Researcher: A glutamate on a helix of the target, a bacterial DUF4276 family protein, hydrogen-bonds to the backbone of a nanobody's CDR2 loop.

The target is: MKDLVILVADKNMEYAVKGILSRPQALSIREISFNIFIHSYHDPGCLNEGHYFLQSALNQYRHALILFDREGCGREGLTRQELEELVEANLFRSGWQQAAAIVLEPELEIWVWSDSPQVAETLGWKNKQQDLKSWLIKKGFLQEGELKPSRPKESIEAVLKQVRKPRSSMLYRRLAEKVSFGRCTDEAFNKFKSTLQNWFSK

The starting nanobody is: QVQLVETGGGLVQPGGSLRLSCTASGFSLSKYSVTWYRQAPGKQRELVAVIYGLLGLINYTDSVRGRFTISRDNTKNMVYLQMNSLKPEDTAVYYCNVDYSPSWGQGTQVTVSS

Predicted starting complex, target first:
């Protein structure tokens, strides 16, 4: 019996989650056994069919997580938290005793943005006259006083274009390995962290 | 950290009733999902009932469906578990938890015995 099964919407999300879970001490949890699966219908599949997908895993895993972006899920009229309640209710009804849904708002990239200098380094922002934060403000991706871009995927794409690097799933893993869990104010990330701590405390 | 207090447990005969209460000090429960769990000696903690904070959905584990009722009173900042037709297998320590908090209260003991 493994500790955790995770259903995610795409490969970038899989790699970001792998990066976060590579540092259990930073999450204040024990080491856990886990597997990650991708739903073939992405965000709408996670929302509408995730509990069907995970039903076959009931006898193999003690805990289940579903992660998907609110943007593009097909029910954007609901809040992040309302979407989580729908999915969690369906997981419980299908037989899960320990399950949660984490809906990212606006999208995954909000988790990998921080004001850490390691973010700029990981993106390849080196040997530039202007620091990354100032460049993002100048380009309109970040407002003065904000910690994270409001359009985080477009902001990553713009930076990568400027430094001539491809956007890859491995980049998401590397970014996730570098982010500060203690400084993150994102509500979905805090639910993700608190859920893991509730289930897997040392 | 969020702290919840469970009350209302006791000793009761089979077929009897108890009402458990879950409350919080220092914050409102009105928008949080609240879950009752139970743990019998030598068993893992199991989910009993959940009341969701935003959509008002309610779920029960199969073994209590039709006998237990979860409800919320926002004016008293309380969540209740009404337990009717109690059976010896309902004997456990009962806990409430909010929004997957890693913090657990001491729980309240329910003992169903003739």
């Amino acid at each position: 019996m493994k500790d955790l099964v995770i259903l995610v919407a795409d490969k970038n999300m899989e790699y970001a989650v792998k990066g976060i879970l590579s540092r259990p001490q930073a999450l204040s949890i024990r080491e856990i056994s886990f597997n990650i699966f991708i739903h073939s219908y992405h965000d709408p599949g996670c929302l509408n069919e995730g509990h069907y997908f995970l039903q076959s895993a009931l006898n193999q895993y003690r805990h289940a997580l579903i992660l998907f972006d609110r943007e593009g899920c097909g029910r954007e009229g609901l809040t992040r938290q309302e979407l989580e309640e729908l999915v969690e209710a369906n997981l419980f009804r299908s037989g899960w005793q320990q399950a949660a849904a984490i809906v990212l708002e606006p999208e995954l990239e909000i988790w990998v943005w921080s004001d850490s200098p390691q973010v700029a380094e990981t993106l390849g922002w080196k040997n530039k006259q202007q620091d990354l934060k100032s460049w993002l403000i100048k380009k309109g991706f970040l407002q003065e006083g904000e910690l994270k871009p409001s359009r985080p995927k477009e902001s990553i794409e713009a930076v990568l274009k400027q430094v001539r690097k491809p956007r890859s799933s491995m980049l998401y893993r590397r970014l996730a390995e570098k982010v500060s869990f203690g400084r993150c104010t994102d509500e979905a990330f805090n639910k993700f962290k608190s859920t893991l701590q509730n289930w897997f405390s040392k | 950290q969020v702290q919840l207090v469970e009350t209302g447990g006791g000793l009761v005969q089979p077929g009897g009733s108890l009402r458990l209460s879950c409350t919080a000090s220092g914050f409102s429960l009105s928008k949080y999902s609240v879950t009752w769990y139970r743990q019998a000696p030598g068993k893992q903690r199991e989910l009993v009932a959940v009341i969701y904070g935003l959509l008002g959905l309610i779920n029960y584990t199969d073994s209590v469906r039709g006998r237990f009722t979860i409800s919320r009173d926002n004016t008293k900042n309380m969540v209740y578990l009404q337990m009717n037709s109690l059976k010896p297998e309902d004997t456990a320590v009962y806990y409430c938890n909010v929004d997957y908090s890693p913090s657990w209260g001491q729980g309240t003991q329910v003992t169903v015995s003739s």

Modeller: That is the target's Glu85, numbering each chain sequentially rather than by an antibody scheme. The binder's CDR2 lies along that helix, while CDR3 reaches the target's Lys191 and Asn198. All structures and binding effects here are computed, not measured.

Researcher: The first trial is Y52N/S101G. Binder Tyr52 lies against target Glu85, Glu88 and Ala89, hydrogen-bonding to Ala89's backbone, and Ser101 grazes target Asn198. Is the pair harmful or helpful?

Modeller: Very harmful, by prediction. No reliable pose emerges. Losing the tyrosine's broad contact is a plausible cause, though glycine may also loosen CDR3.

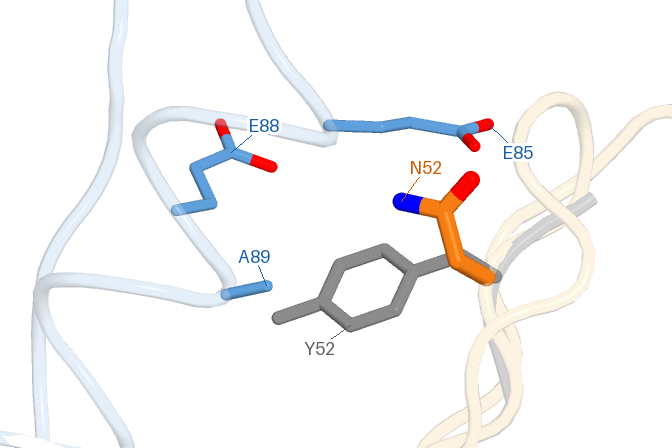
Y52N is overlaid on the earlier pose, with the old side chain gray, the new one orange, and target Glu85, Glu88 and Ala89 blue. Here and below, any dashes link polar atoms that lie close in one sampled model; the discussion ignores those that don't recur across predictions.

Researcher: In L57F/D99N, binder Leu57 skims target Glu85, Leu86 and Ala89, while Asp99 in CDR3 has no lasting contact. My colleague thinks this variant binds more poorly. Is that true?

Modeller: No, it is predicted to bind more strongly, and both substitutions are kept. Phe57 rests on target Ala89, whose small side chain probably leaves room for a ring. Binder Ser33 gains a hydrogen bond to target Glu85. Removing a negative charge may also help against this acidic helix.

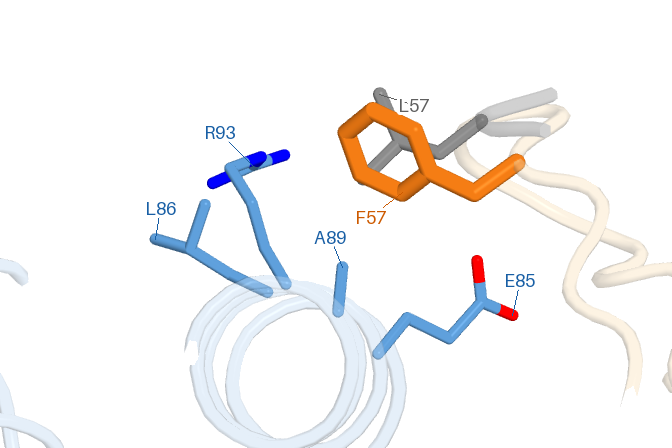
L57F is shown with target Glu85, Leu86, Ala89 and Arg93.

Researcher: Lys31 in CDR1 has no steady partner, and Asn59 in CDR2 sits against target Phe92. True or false: K31R/N59H would outperform the best design so far.

Modeller: True, as modelled, and both carry forward. His59 still meets Phe92 and Arg31 finds no steady partner, so the contacts don't explain the gain.

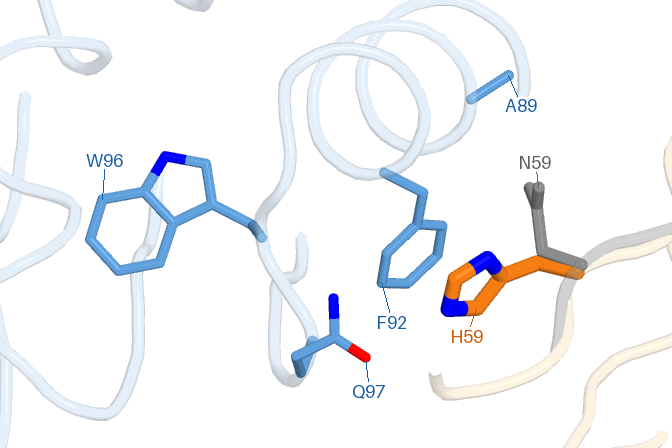
N59H is shown with target Ala89, Phe92, Trp96 and Gln97.

Researcher: Binder Ser33 hydrogen-bonds to target Glu85, which Gly53 just brushes. Tell me whether S33D/G53F leaves binding better or worse.

Modeller: Far worse, in the prediction. Asp33 puts a negative charge beside Glu85, probably turning a hydrogen bond into repulsion. Phe53 adds bulk with hardly any contact, and binder Leu55 loses target Glu82.

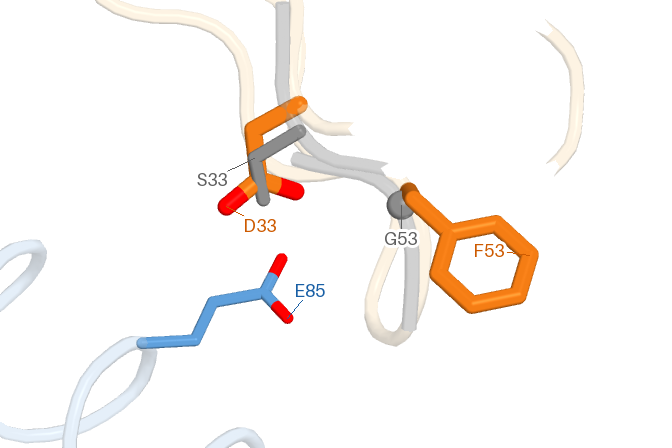
S33D/G53F is shown with target Glu85.

Researcher: Binder Phe57 now covers target Glu85, Leu86 and Ala89, and His59 leans on target Phe92. Is F57D/H59Y worth pursuing?

Modeller: No, its predicted binding is far worse, with no dependable pose. Aspartate likely suits neither the nonpolar patch nor the neighbouring glutamate, though Tyr59 may share the blame.

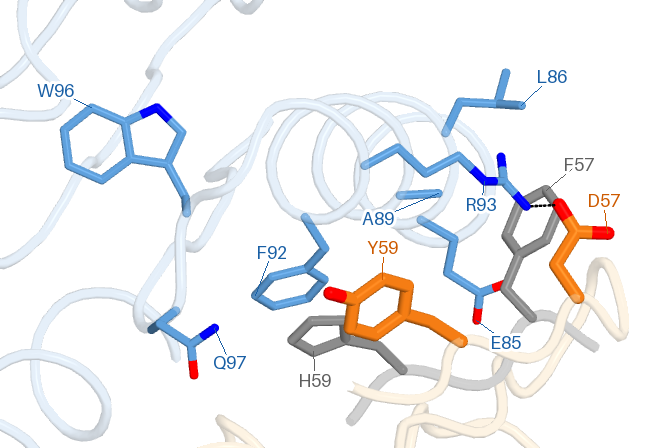
F57D/H59Y is shown with target Glu85, Leu86, Ala89 and Phe92.

Researcher: Binder Tyr52 contacts target Glu85 and Glu88, and Leu54 contacts target Gln81, Glu82 and Glu85. Binder Tyr100 lies on target Lys191, its backbone hydrogen-bonded to Ser194. Assess whether Y52D/L54V/Y100M damages binding.

Modeller: It does; computed binding suffers badly, and the pose is uncertain. Two aromatic rings disappear and an acid arrives beside glutamates, either of which could be responsible.

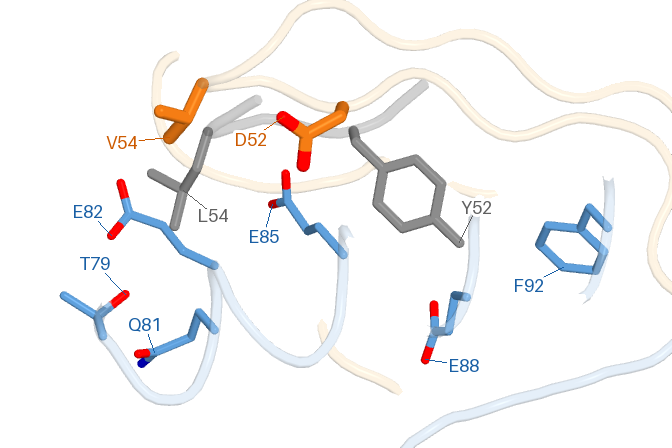
Y52D/L54V is overlaid on the earlier pose near target Gln81, Glu82, Glu85 and Glu88.

Researcher: S33D/Y100L replaces the serine bonded to target Glu85 and the tyrosine on target Lys191. Is that harmful or helpful?

Modeller: It is predicted to be very harmful, and no trustworthy pose forms. Both variants with Asp33 fare badly, which fits repulsion from Glu85, although neither isolates it.

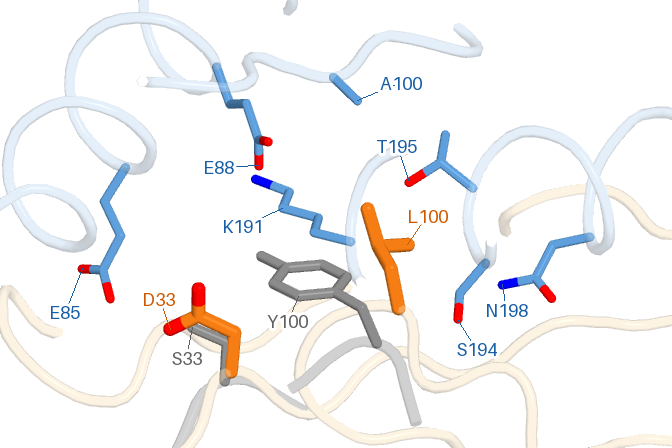
S33D/Y100L is overlaid on the earlier pose near target Glu85, Glu88, Lys191 and Ser194.

Researcher: Binder Val50 only grazes target Phe92, while His59 rests against it. Would V50L/H59M bind more poorly, as my colleague thinks?

Modeller: Yes, much more poorly, according to the prediction. Yet both new side chains meet Phe92, Met59 reaches target Arg93, and binder Thr61 hydrogen-bonds to target Gln97. These added contacts leave the loss unexplained.

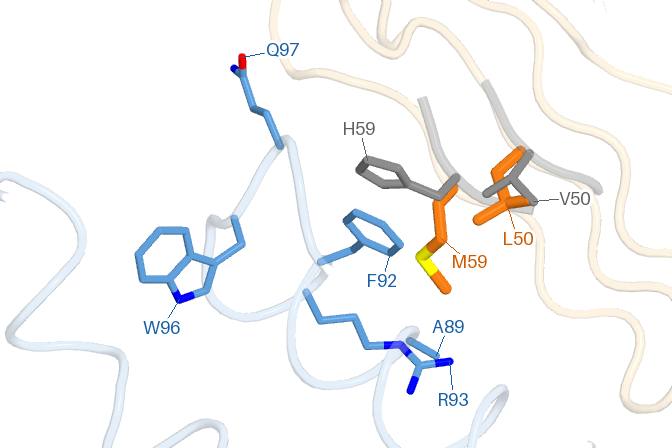
V50L/H59M is shown with target Phe92, Arg93 and Gln97.

Researcher: Binder Ser33 bonds to target Glu85, Gly53 brushes it, and Pro102 skims target Ser194. True or false: S33Y/G53R/P102E would outperform the best design so far.

Modeller: False, it is expected to underperform. Tyr33 hydrogen-bonds to target Glu84 and Lys191, and Glu102 forms a salt bridge with target Lys193, while Arg53 makes little contact. But the pose shifts, and binder Leu55 loses its backbone bond to Glu85. Loosening CDR2 probably costs more than the new bonds repay.

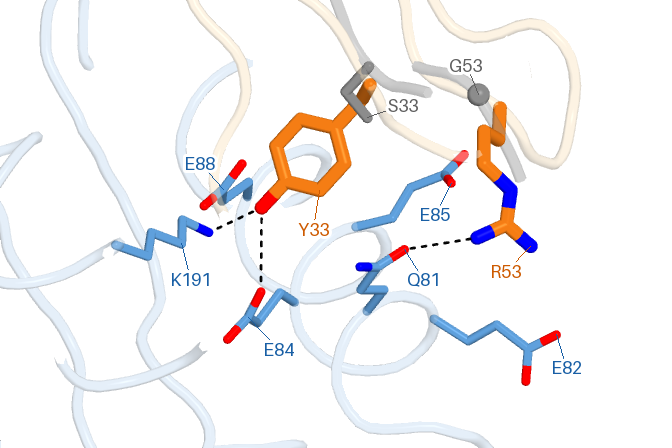
S33Y/G53R is shown with target Glu82, Glu84, Glu85 and Lys191.

Researcher: Binder Leu55 nestles among target Glu82, Glu85 and Leu86 and makes that backbone bond, while Tyr100 meets target Lys191 and Ser194. Does L55P/Y100F leave binding better or worse?

Modeller: Modelled binding is far worse, without a reliable pose. Proline has no backbone NH to offer Glu85, which is a likely cause, though losing the tyrosine's hydroxyl could matter too.

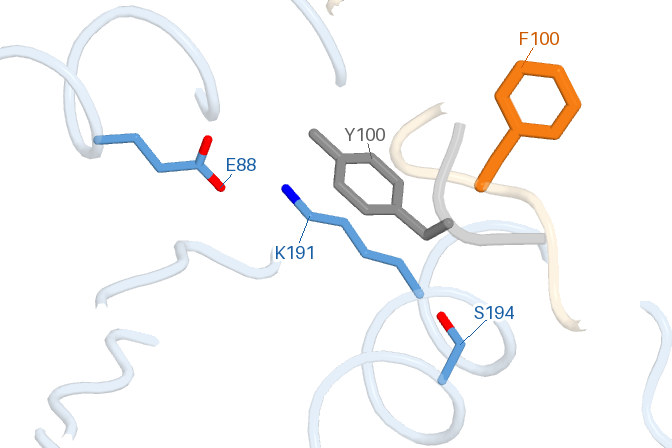
Y100F is shown with target Glu88, Lys191 and Ser194.

Researcher: Binder Leu54 lies across target Gln81, Glu82 and Glu85, Gly56 grazes Glu85, and Tyr100 rests on target Lys191. Is L54E/G56A/Y100L worth pursuing?

Modeller: No, it is predicted to bind worse, and the pose moves. Glu54 keeps the leucine's contacts but brings a like charge near Glu82. Ala56 has no steady contact, and Leu100 merely skims target Ser194. Repulsion and the lost ring may both contribute.

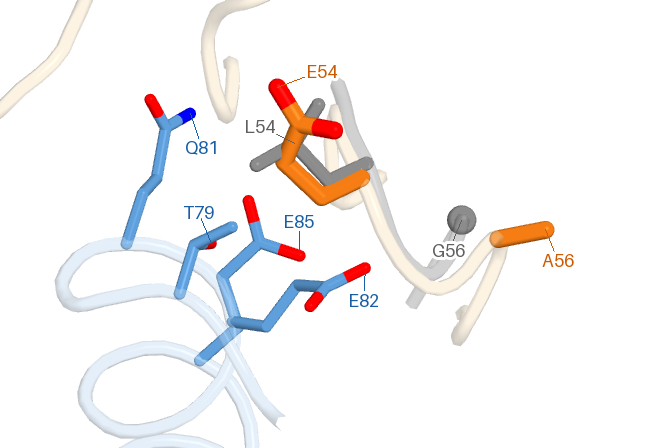
L54E/G56A is shown with target Thr79, Gln81, Glu82 and Glu85.

Researcher: H59N/Y100H changes the histidine on target Phe92 and the tyrosine on target Lys191. Assess whether that damages binding.

Modeller: It does, as computed. Asn59 and His100 keep those partners, but the backbone bond to target Ser194 goes, and framework contacts rearrange. Histidine's smaller ring may fill the tyrosine's place less well.

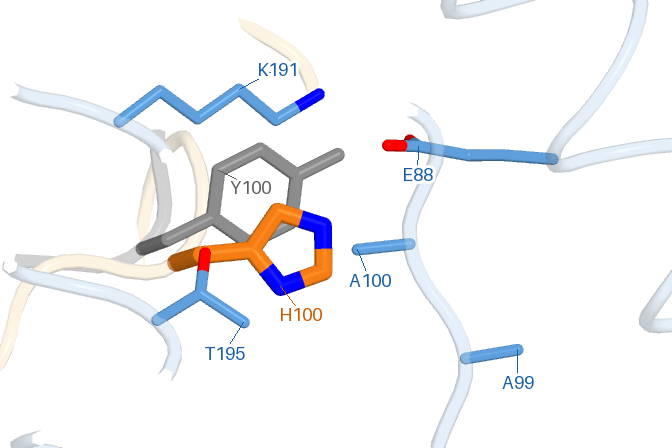
Y100H is shown near target Glu88, Ala99, Lys191 and Thr195, with the old binder overlaid on the new pose.

Researcher: Binder Phe57 lies over target Glu85, Leu86 and Ala89, and Pro102 brushes target Ser194. Is F57R/P102K harmful or helpful?

Modeller: Very harmful, in the prediction. Arg57 retains only Ala89 and sits near target Arg93, while Lys102 meets target Asn190 but lies close to Lys193. Each puts a positive charge beside another, so repulsion at either site could explain the loss.

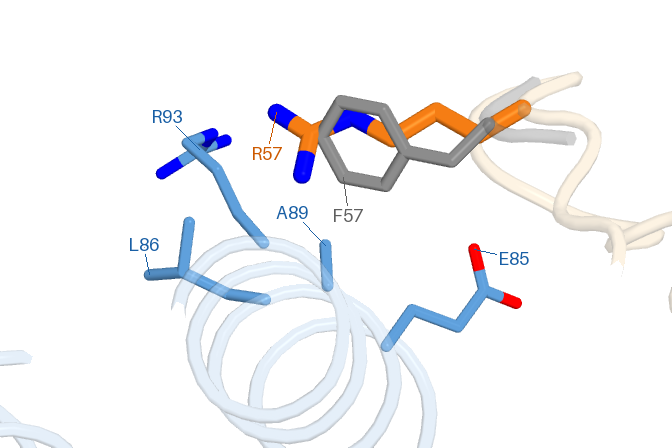
F57R is shown with target Glu85, Leu86, Ala89 and Arg93.

Researcher: L55K/P102T replaces the leucine among target Glu82, Glu85 and Leu86, and the proline near target Ser194. My colleague thinks it binds more poorly. Is that so?

Modeller: Yes, predicted binding is far weaker. Lys55 only grazes Glu85 and loses the backbone bond to it. Thr102 contacts target Asn190, Lys193 and Ser194, but binder Tyr100 leaves target Lys191. A positive charge seems a poor replacement for the leucine's packing, even among glutamates, though the CDR3 change may also count.

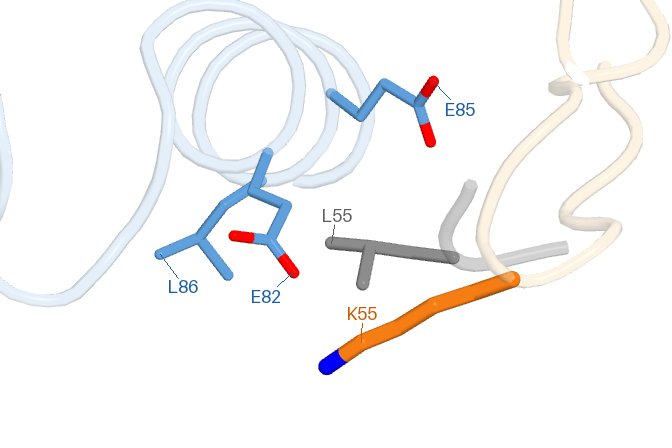
L55K is shown with target Glu82, Glu85 and Leu86.

Researcher: Binder Tyr52 lies on target Glu85 and hydrogen-bonds to Glu88, and His59 meets target Phe92. True or false: Y52N/H59F would outperform the best design so far.

Modeller: False, it is expected to underperform. Phe59 contacts target Phe92 and Gln97, but Asn52 keeps only Glu85, and binder Leu55 and Phe57 each lose some packing. Asparagine seems too short to span the helix as tyrosine does.

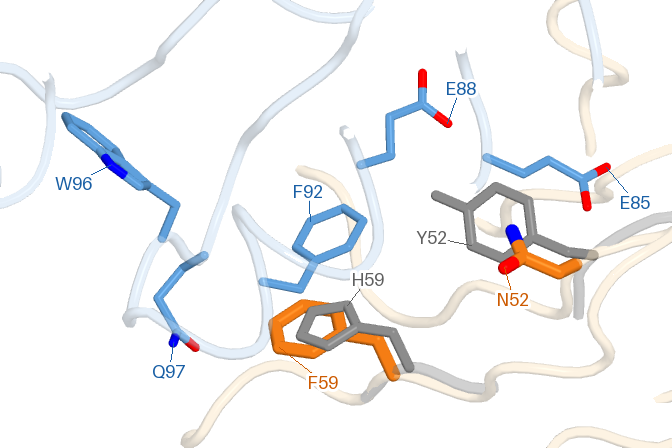
Y52N/H59F is shown with target Glu85, Glu88, Phe92 and Gln97.

Researcher: Binder Leu54 spans target Gln81, Glu82 and Glu85, Gly56 skims Glu85, and His59 rests on target Phe92. Tell me whether L54V/G56P/H59N leaves binding better or worse.

Modeller: Better, as modelled, and all three are kept. Val54 still meets Gln81 and Glu82 and keeps the backbone bond to Glu85, while Asn59 stays on Phe92. The pose shifts, bringing binder Tyr52 onto target Ala89 and binder Leu47 onto Phe92, and binder Arg31 gains a backbone bond to Gln81. Pro56 has no steady contact but may stiffen CDR2 in a useful shape, though no variant isolates it.

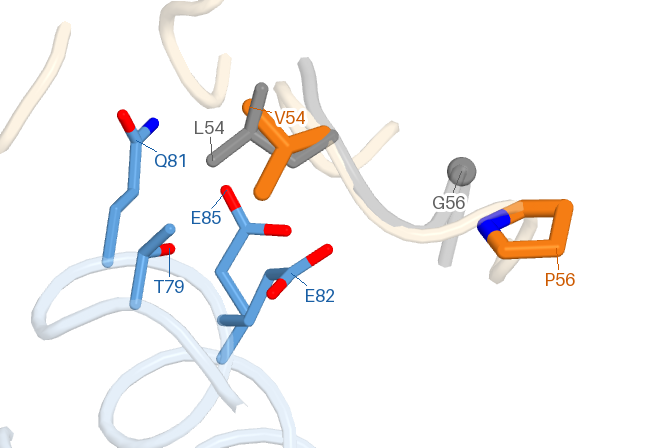
L54V/G56P is shown with target Thr79, Gln81, Glu82 and Glu85.

Researcher: Which design is best overall?

Modeller: That last variant, predicted to bind far better than the start, with a confidently modelled interface. It carries K31R/L54V/G56P/L57F/D99N, position 59 having returned to asparagine.

Its sequence is: QVQLVETGGGLVQPGGSLRLSCTASGFSLSRYSVTWYRQAPGKQRELVAVIYGVLPFINYTDSVRGRFTISRDNTKNMVYLQMNSLKPEDTAVYYCNVNYSPSWGQGTQVTVSS

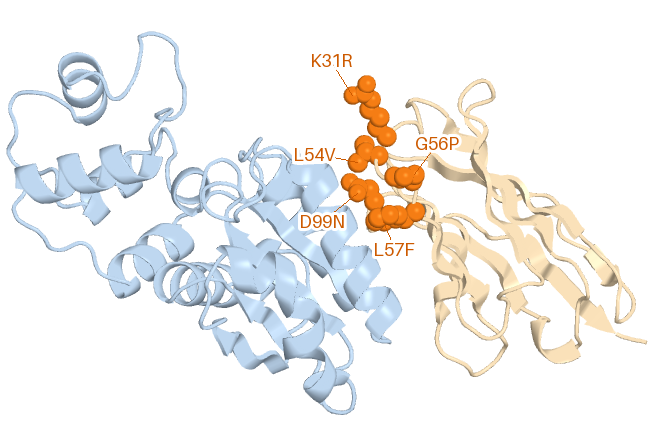
The whole final complex is shown with the target pale blue, the binder pale orange, and side chains that differ from the start as orange spheres.

Researcher: What does this target want from a binder?

Modeller: The predictions favor surrounding target Glu85 with hydrogen bonds, from binder Ser33 and the backbone of positions 53 to 55. Along that helix they favor tyrosine at binder position 52, aliphatic side chains at 54 and 55, and phenylalanine at 57 over target Leu86 and Ala89. Binder Leu47 and an asparagine or histidine at 59 suit target Phe92. In CDR3 they favor Tyr100 against target Lys191, since every variant replacing it fares worse.

They disfavor acids at binder positions 33, 52, 54 and 57 near the target's glutamates, positive charges at 57 and 102, and proline or lysine at 55. Because substitutions always come in groups here, each of these preferences is an inference.